Researcher: The target is a BD-FAE-like domain-containing protein from Oscillatoriales.

Target sequence: MLNNYLSKASYQAVFLGYNFLPIITWKVLSNPAAEIVAFFNNYRIHKQITYLTVNNYDLKLDIYQSLKNKPHPVVIFIHGGGWVDRPKEVELFFLLPYLKMGFSVVNVGYRLAAESLAPAAVTDCQSALRWTIKNAQKYNFNPEKIIISGYSAGGHLAMTTAMLPTSADEELKVAAVVNWYGITDVKDLLEGPNVQDYALEWMGNQSDRLEIAEDVSPINYVHSELPPIFTVHGDADLSVPYNHAVKFHEALNQANVPNQLLTISGGGHGGFSYSQNLKVYENIEAFFIKNDLWGD

Starting minibinder sequence: MKKKSVYYIFYFFKDSVVFIYVKNPKKLEAVLKLIKEFEKNGNDDSDDFIDELEKIKQLDKDDDDDDDMMFQKFKR

The two are predicted to dock like this:
């Protein structure tokens, strides 16, 4: 029976087990994001919403809408994968805690390097924020309580979306940033001892790639009017140097921006232990409460 | 492309649910064996289950794929 479930879902499978039932029900699901939200029993899923069309390419997001009666906080979630990949299998790990906390979640897709090199992903995420603000009433979001969050390259994009100016930046405000080990200095990944192949691929053979890298580096946009910023980062991270988080939060402190850096001692690029991740989410909850982002 | 199967498991206890992401076949087999033992014994101790999952996560530490298993517990 169990082997039959595994063989039918060799690429992606979802099992539902009930410990308190003598006969356990195992289900293989073809759309794990939608099925997982259903177990929380109070969400509506809106899939494959186009937030921007660039040439013939439609950029998509999914909405996990909380069915609370009043306008409520929303998390815009931006995936990682070095700007070159979208590892969908890890997205649920980041989405589920926000859903359990009672937030709506907007799960953003953006152009990867194969579709368009830097800075396309940055402008795409700005457009997703603009779309979310414009559509907040439709989905019962509180536009004053928009949180932007991401991991790795998505942490970088969450920060650039919150921090970089736009031609209409008076309308593009977030209430907080939750950054999971994101890149703050893109130029540091193009040359020298911290060079990374994914950053080279994202920049490509553009003659002005160092200028573009500086223009999309959060470290260059720290100022006193930024929203509160939370970062978690492993101090043994070999993909995004821990010093990116250290220098960034030093700059935030100097600018009097409310901020928190949670260091995972011995932690790499994610993959934290259960107790470490429990601590991370407890700190994120406290950060939301402190900043009046925890809604009833 | 990783070309490996990815498995999501939701395992329900009376007052909690444990979400497990796993893509390592050895670790998947160990998780399924653990679930069978918990069912057989009627064990409703989700903290014991978490401790056993942490042991399974540490299998094959010499493997270069540190992200091959993650898990979380949520109160119901």
């Amino acid at each position: 029976m169990l082997n039959n479930y595994l063989s039918k879902a060799s690429y992606q499978a979802v099992f539902l087990g009930y410990n308190f039932l003598p006969i356990i029900t195992w289900k293989v699901l073809s759309n794990p994001a939608a099925e997982i939200v259903a177990f929380f029993n109070n969400y509506r899923i809106h899939k494959q919403i186009t937030y921007l069309t660039v040439n013939n390419y439609d950029l998509k997001l999914d909405i996990y809408q909380s069915l609370k009666n009043k306008p409520h906080p929303v998390v815009i979630f931006i995936h990682g994968g070095g700007w070159v990949d979208r590892p969908k299998e890890v997205e649920l790990f980041f989405l589920l805690p926000y859903l359990k906390m009672g937030f709506s979640v907007v799960n953003v897709g953006y152009r990867l390097a194969a579709e368009s090199l830097a800075p396309a992903a940055v402008t795409d995420c700005q457009s997703a924020l603009r779309w979310t603000i414009k559509n907040a009433q439709k989905y019962n979001f509180n536009p004053e309580k928009i949180i932007i969050s991401g991991y790795s390259a998505g942490g970088h994009l969450a920060m650039t979306t919150a921090m970089l100016p736009t031609s209409a930046d008076e309308e593009l405000k977030v209430a907080a940033v939750v950054n999971w080990y994101g890149i703050t200095d893109v130029k540091d990944l193009l040359e020298g001892p911290n060079v990374q192949d994914y950053a080279l691929e994202w920049m490509g053979n553009q003659s002005d790639r160092l200028e573009i890298a500086e223009d999309v580096s959060p470290i260059n946009y720290v100022h006193s009017e930024l929203p509160p910023i939370f970062t978690v980062h492993g101090d043994a991270d070999l993909s995004v140097p821990y010093n990116h988080a250290v220098k960034f939060h030093e700059a935030l402190n100097q600018a009097n921006v409310p901020n928190q850096l949670l260091t995972i001692s011995g932690g790499g690029h994610g993959g934290f232990s259960y107790s470490q991740n429990l601590k991370v989410y407890e700190n994120i909850e406290a950060f939301f409460i402190k900043n009046d982002l925890w809604g009833d | 492309m990783k070309k490996k199967s990815v498995y999501y498991i939701f395992y329900f206890f009376k007052d909690s649910v444990v979400f497990i992401y796993v893509k390592n076949p050895k670790k998947l087999e160990a998780v399924l064996k653990l679930i069978k033992e918990f069912e057989k014994n009627g064990n409703d101790d989700s903290d014991d289950f978490i401790d056993e999952l942490e042991k399974i996560k540490q299998l094959d530490k010499d493997d270069d794929d540190d992200d091959d298993m993650m898990f979380q517990k949520f109160k119901r």

Every structure and effect on binding here is computed rather than measured.

Assume the binder mutations Phe10 to Glu, Phe12 to Trp and Phe19 to His are introduced. Is binding predicted to drop?

Modeller: Yes, it is predicted to drop sharply. The original rings pack against largely nonpolar target residues, including Leu16, Tyr18, Phe39 and Leu96. The variant cannot be placed reliably. Burying charged or polar groups there is probably costly, though no single mutation can be blamed.

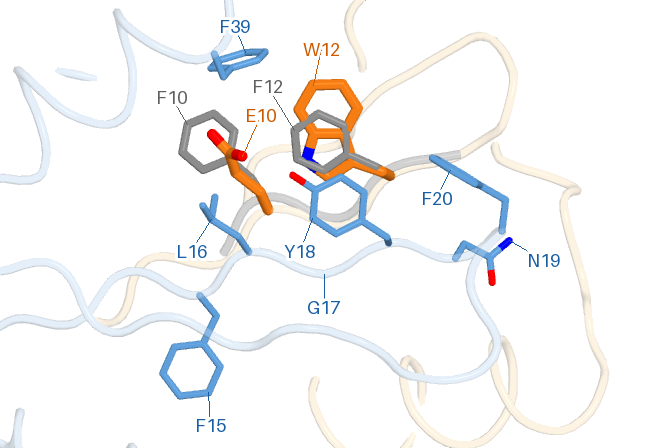
Binder Phe10 to Glu and Phe12 to Trp, overlaid on the earlier pose near target Leu16, Tyr18 and Phe39, with old side chains gray, new ones orange and target residues blue. These views use one predicted model apiece and draw its polar contacts as dashes; the discussion ignores those that don't recur across predictions.

Researcher: True or false: binder Lys75 to Val strengthens binding.

Modeller: False; predicted binding is essentially unchanged. Although the pose shifts, both residues hydrogen-bond to target Lys100 through their backbone, which may be why the side chain matters little.

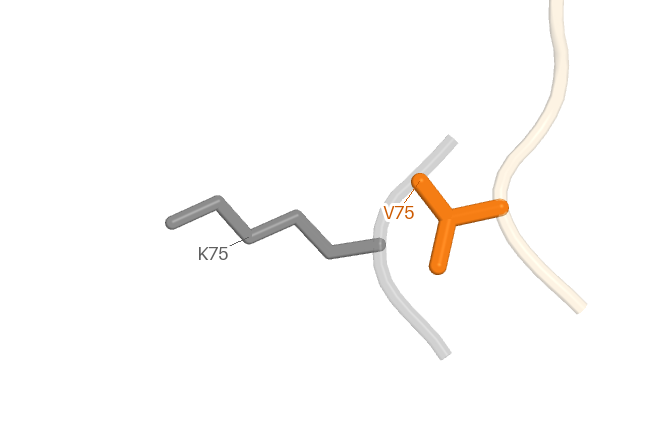
Binder Lys75 to Val, with no target residue close enough to draw.

Researcher: Would Ser5 to Gln, Phe13 to Arg and Glu54 to Asp make the binder bind any differently from the running best?

Modeller: Yes, more weakly in the prediction, with no dependable pose. Beforehand, binder Ser5 makes little contact, Phe13 rests on target Asn19, and Glu54 hydrogen-bonds to target Tyr274's backbone. The shorter Asp might not reach, but this trial doesn't isolate that.

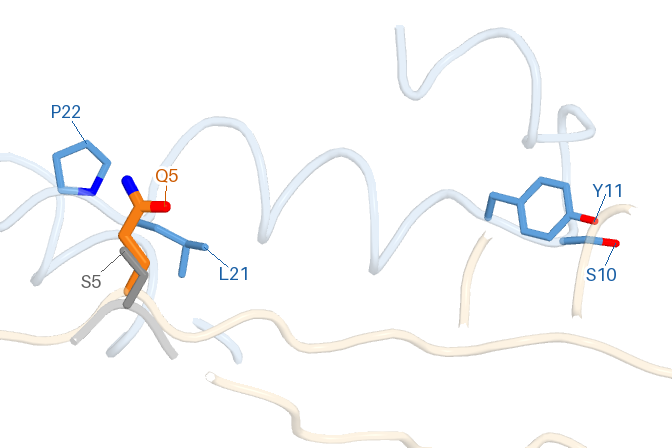
Binder Ser5 to Gln near target Ser10 and Tyr11.

Researcher: Does the binder variant with Tyr21 to Trp and Phe38 to Asn enhance binding?

Modeller: No, modelled binding is about level. Trp keeps the packing on target Glu89 and Val90 and adds a hydrogen bond to Glu89's backbone. Asn gives up a marginal contact, and binder Phe10 leaves target Phe39, so gains and losses may cancel.

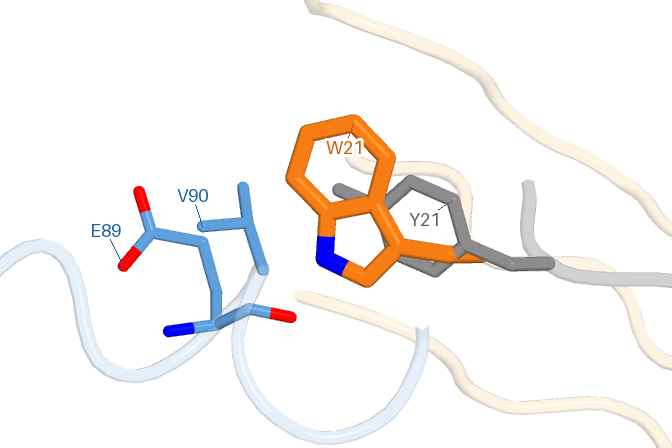
Binder Tyr21 to Trp beside target Glu89 and Val90.

Researcher: Suppose the binder takes Glu39 to Asp and Phe74 to Met. Is binding predicted to drop?

Modeller: Yes, it is predicted to drop, and the pose becomes uncertain. In the running best, Glu39 touches target Ile24, while Phe74 lies against target Leu96, Pro97 and Lys100. Losing either reach or ring packing could explain it.

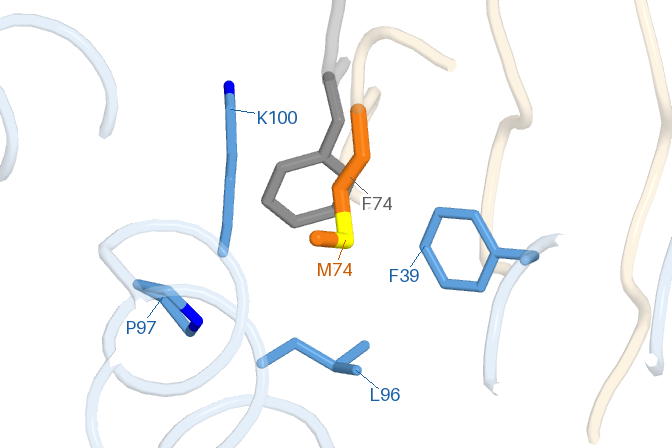
Binder Phe74 to Met near target Leu96, Pro97 and Lys100.

Researcher: True or false: binder Ile50 to Lys strengthens binding.

Modeller: False; predicted binding gets far weaker. Ile50 packs against target Tyr274, whereas the Lys variant has no reliable placement. That aromatic ring seems to need a nonpolar partner here.

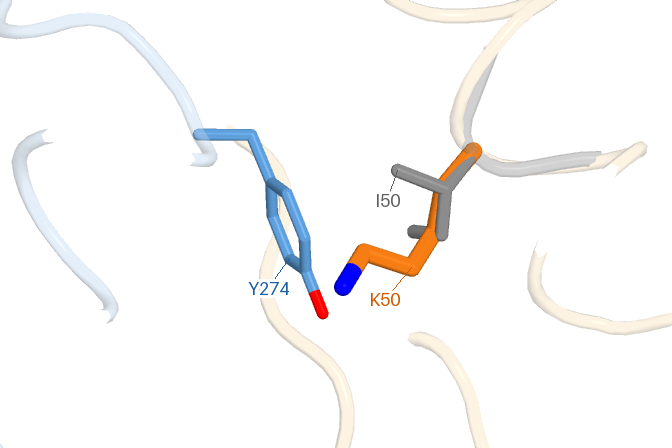
Binder Ile50 to Lys, overlaid on the earlier pose beside target Tyr274.

Researcher: Would binder Leu32 to Glu make any difference?

Modeller: No, essentially none is predicted. Leu32 contacts target Leu2, Phe15 and Trp26; Glu keeps no steady contact, and the pose shifts. The contacts don't explain why this is tolerated.

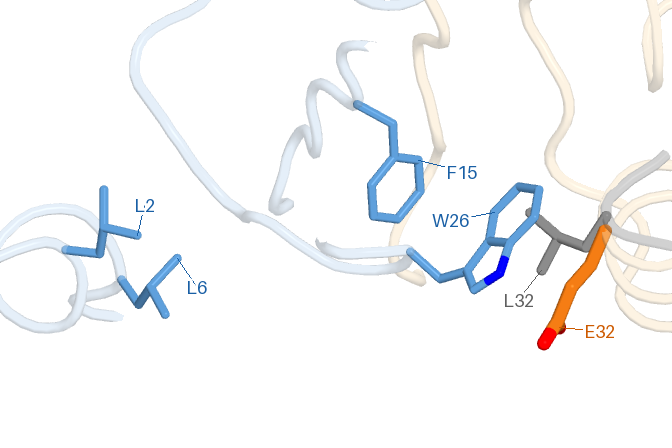
Binder Leu32 to Glu near target Leu2, Phe15 and Trp26.

Researcher: Does binder Glu39 to Lys enhance binding?

Modeller: Yes, it enhances predicted binding and becomes the running best. Lys keeps this helix position's contact with target Ile24 and adds hydrogen bonds to the backbone of target Tyr18 and Leu21. Its amine can donate to carbonyls, unlike a carboxylate, which plausibly explains the gain.

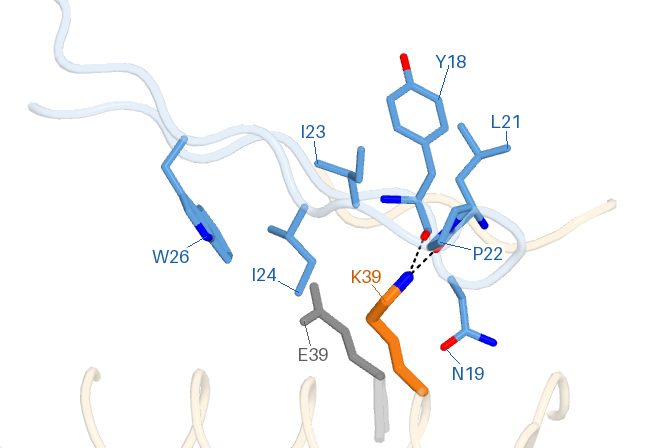
Binder Glu39 to Lys near target Tyr18, Leu21 and Ile24.

Researcher: Assume binder Tyr11 to Trp is introduced. Is binding predicted to drop?

Modeller: No, it is predicted to stay level. Both rings lie along target Gly17, Tyr18 and Asn19. Trp also reaches target Ile24 and hydrogen-bonds to Asn19, without evident benefit, so Tyr stays.

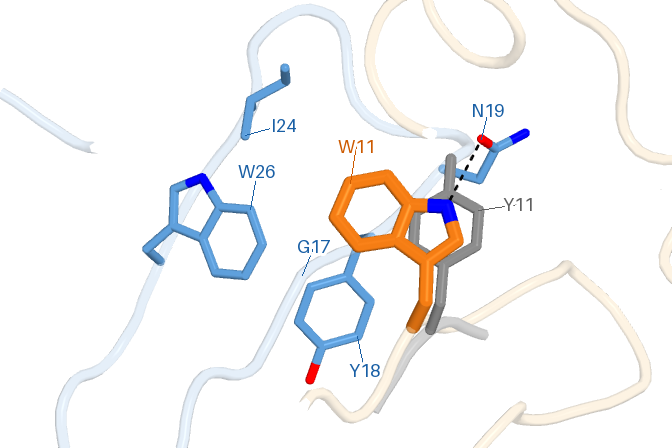
Binder Tyr11 to Trp near target Tyr18, Asn19 and Ile24.

Researcher: True or false: binder Gln72 to Leu strengthens binding.

Modeller: True, computed binding improves, and Leu is kept. In the binder's third strand, Gln touches target Phe93, while Leu covers Pro97 too. A nonpolar side chain probably suits that greasy patch better. Binder Ile9 and Ile35 also gain contact with target Trp26.

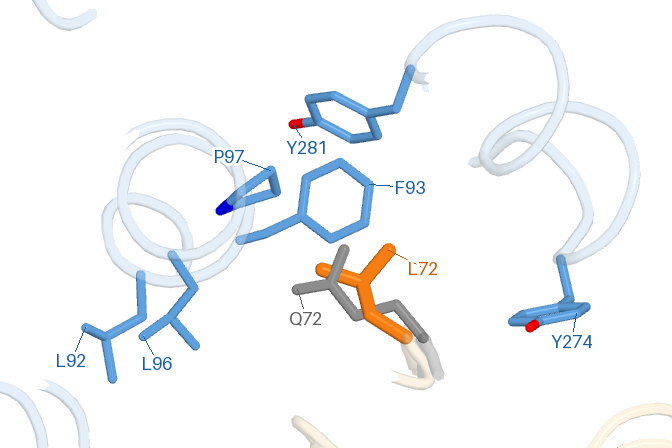
Binder Gln72 to Leu near target Phe93 and Pro97.

Researcher: Would binder Leu28 to Tyr and Lys57 to Leu change binding from the running best?

Modeller: Yes, it is predicted to be much weaker. Tyr loses Leu28's packing against target Leu6. Lys57 grazes target Gly271, Phe272 and Ser273, and its replacement only Ser273. The newly gained contacts with target Trp26 also go. Either mutation could be responsible.

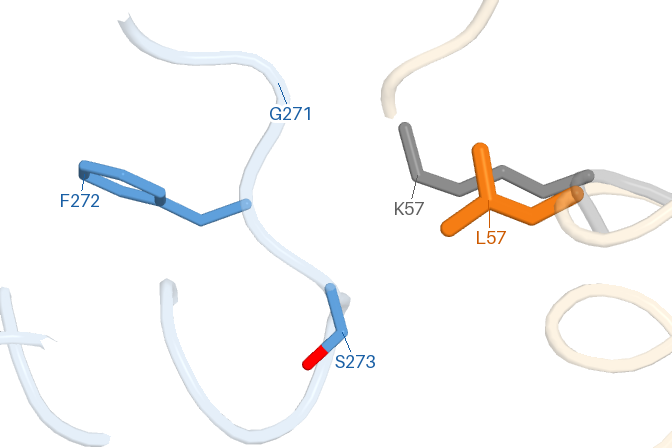
Binder Lys57 to Leu near target Gly271, Phe272 and Ser273.

Researcher: Does binder Phe19 to Ile enhance binding?

Modeller: No, predicted binding is essentially unaltered, so Phe stays. Ile holds on to target Leu96 and trades target Leu92 for Phe39, suggesting that a smaller hydrophobic side chain suffices.

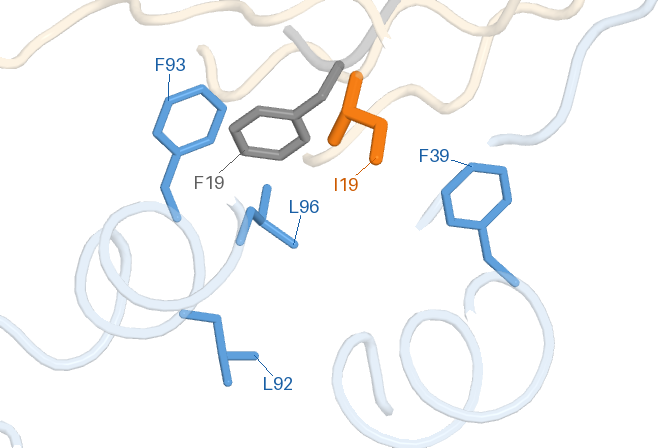
Binder Phe19 to Ile among target Phe39, Leu92 and Leu96.

Researcher: Suppose a binder loop takes Asp66 to Pro and Asp67 to Tyr. Is binding predicted to drop?

Modeller: No, it is predicted to rise, and both carry forward. Asp66 has no steady contact, and Pro only brushes the target. Asp67 hydrogen-bonds to target Gly271's backbone; Tyr instead packs against target Val90 and Gly270 and hydrogen-bonds to target Tyr181 and the His269 backbone. Its ring and hydroxyl look useful, though Pro may contribute by stiffening the loop.

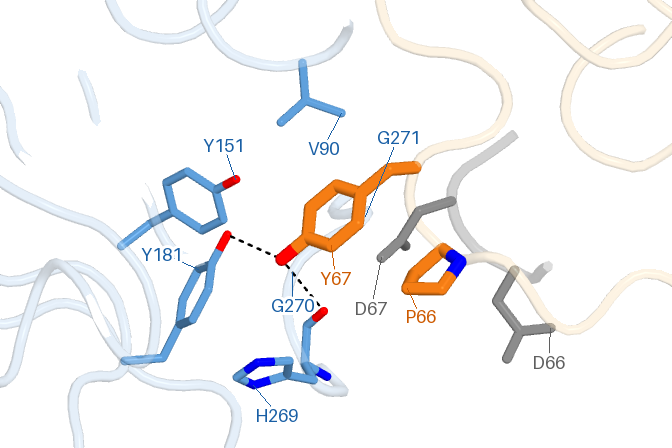
Binder Asp66 to Pro and Asp67 to Tyr near target Val90, Tyr181 and His269.

Researcher: True or false: binder Tyr7 to Met, Tyr11 to Ile and Phe19 to Ile together strengthen binding.

Modeller: True, modelled binding improves, and all three join the running best. Position 7 moves from target Val14 and Leu16 to Val28, and position 11 from target Tyr18 and Asn19 to Trp26. Ile19 retains target Leu96. The pose shifts, with binder Tyr8 now pairing backbone to backbone with target Leu29. The binder's first strand may fit this new stretch better, but the credit belongs to the combination.

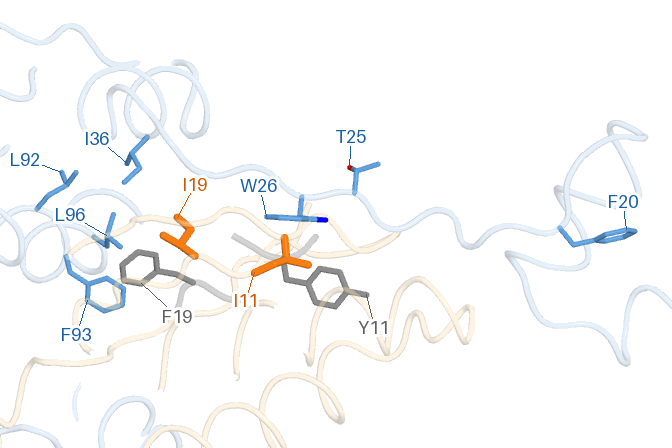
Binder Tyr11 to Ile and Phe19 to Ile near target Trp26 and Leu96.

Researcher: Would binder Tyr21 to Phe, Lys39 to Ile and Phe74 to Arg alter binding?

Modeller: Yes, it is expected to weaken. In a shifted pose, position 21 loses target Val90, and position 39 swaps target Ile24 for Leu21. Where binder Phe74 meets target Phe39, Phe40 and Lys100, Arg keeps only Phe40. A positive charge near Lys100 may be unfavorable, though the effects can't be separated.

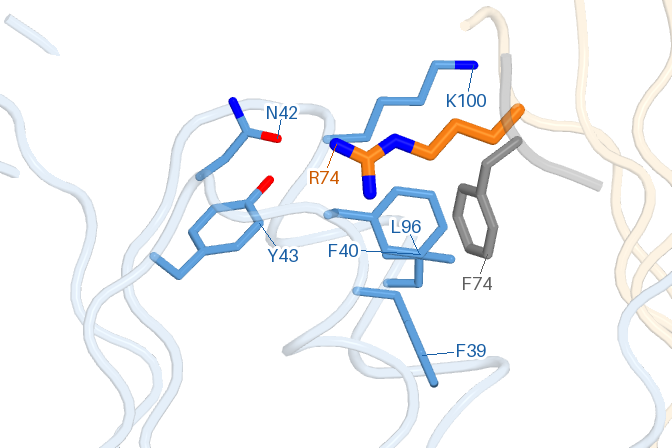
Binder Phe74 to Arg near target Phe39, Phe40 and Lys100.

Researcher: Does binder Val6 to Pro enhance binding?

Modeller: No, predicted binding is about the same, and Val stays. Both small nonpolar residues rest against target Glu89 from this loop position.

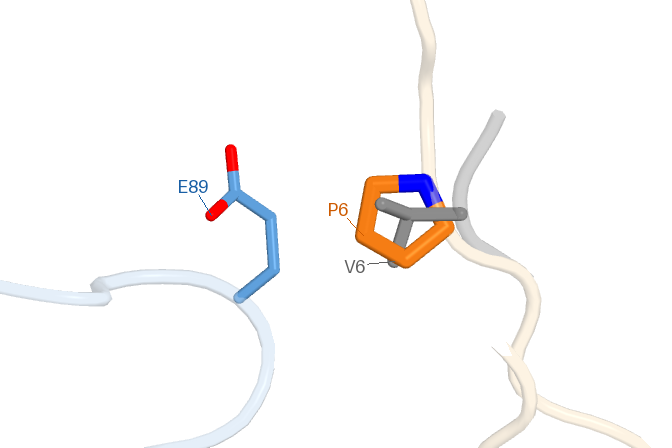
Binder Val6 to Pro beside target Glu89.

Researcher: Which design is best overall?

Modeller: This one: MKKKSVMYIFIFFKDSVVIIYVKNPKKLEAVLKLIKEFKKNGNDDSDDFIDELEKIKQLDKDDDDPYDMMFLKFKR

It carries Tyr7 to Met, Tyr11 to Ile, Phe19 to Ile, Glu39 to Lys, Asp66 to Pro, Asp67 to Tyr and Gln72 to Leu. It is predicted to bind far better than the start, with a confidently modelled interface.

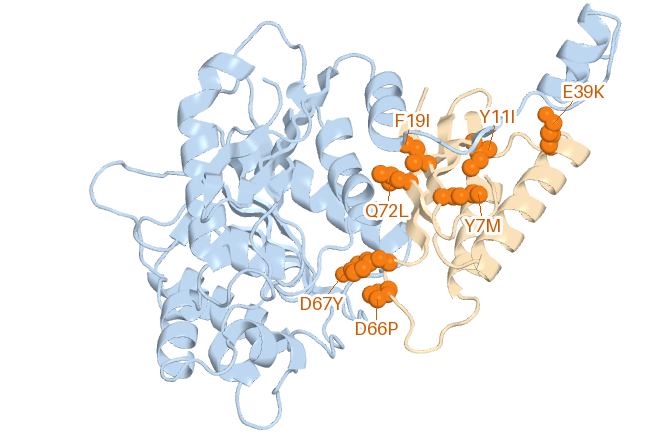
The final complex, with the target pale blue, the binder pale orange and mutated side chains as orange spheres.

Researcher: What does this target want from a binder?

Modeller: The predictions favor a hydrophobic strand whose Tyr8, Phe10 and Phe12 pair through their backbones with target Leu29, Lys27 and Thr25, with binder Met7 on target Val28 and Ile11 on target Trp26. They also favor nonpolar side chains at binder positions 19, 50, 72 and 74, facing target Leu96, Tyr274, Phe93 and Phe39 respectively.

Binder Tyr67, alongside Pro66, offers a ring and a hydrogen bond to target Tyr181. Lys is preferred at binder position 39, although its hydrogen bonds do not persist in the final pose.

The predictions argue against Lys at binder position 50 and, less directly, against charged or polar replacements at 10, 19 and 74. Enlarging the binder's tyrosines at 11 or 21 to Trp shows no predicted gain, so matching each patch's chemistry appears to matter more than adding bulk.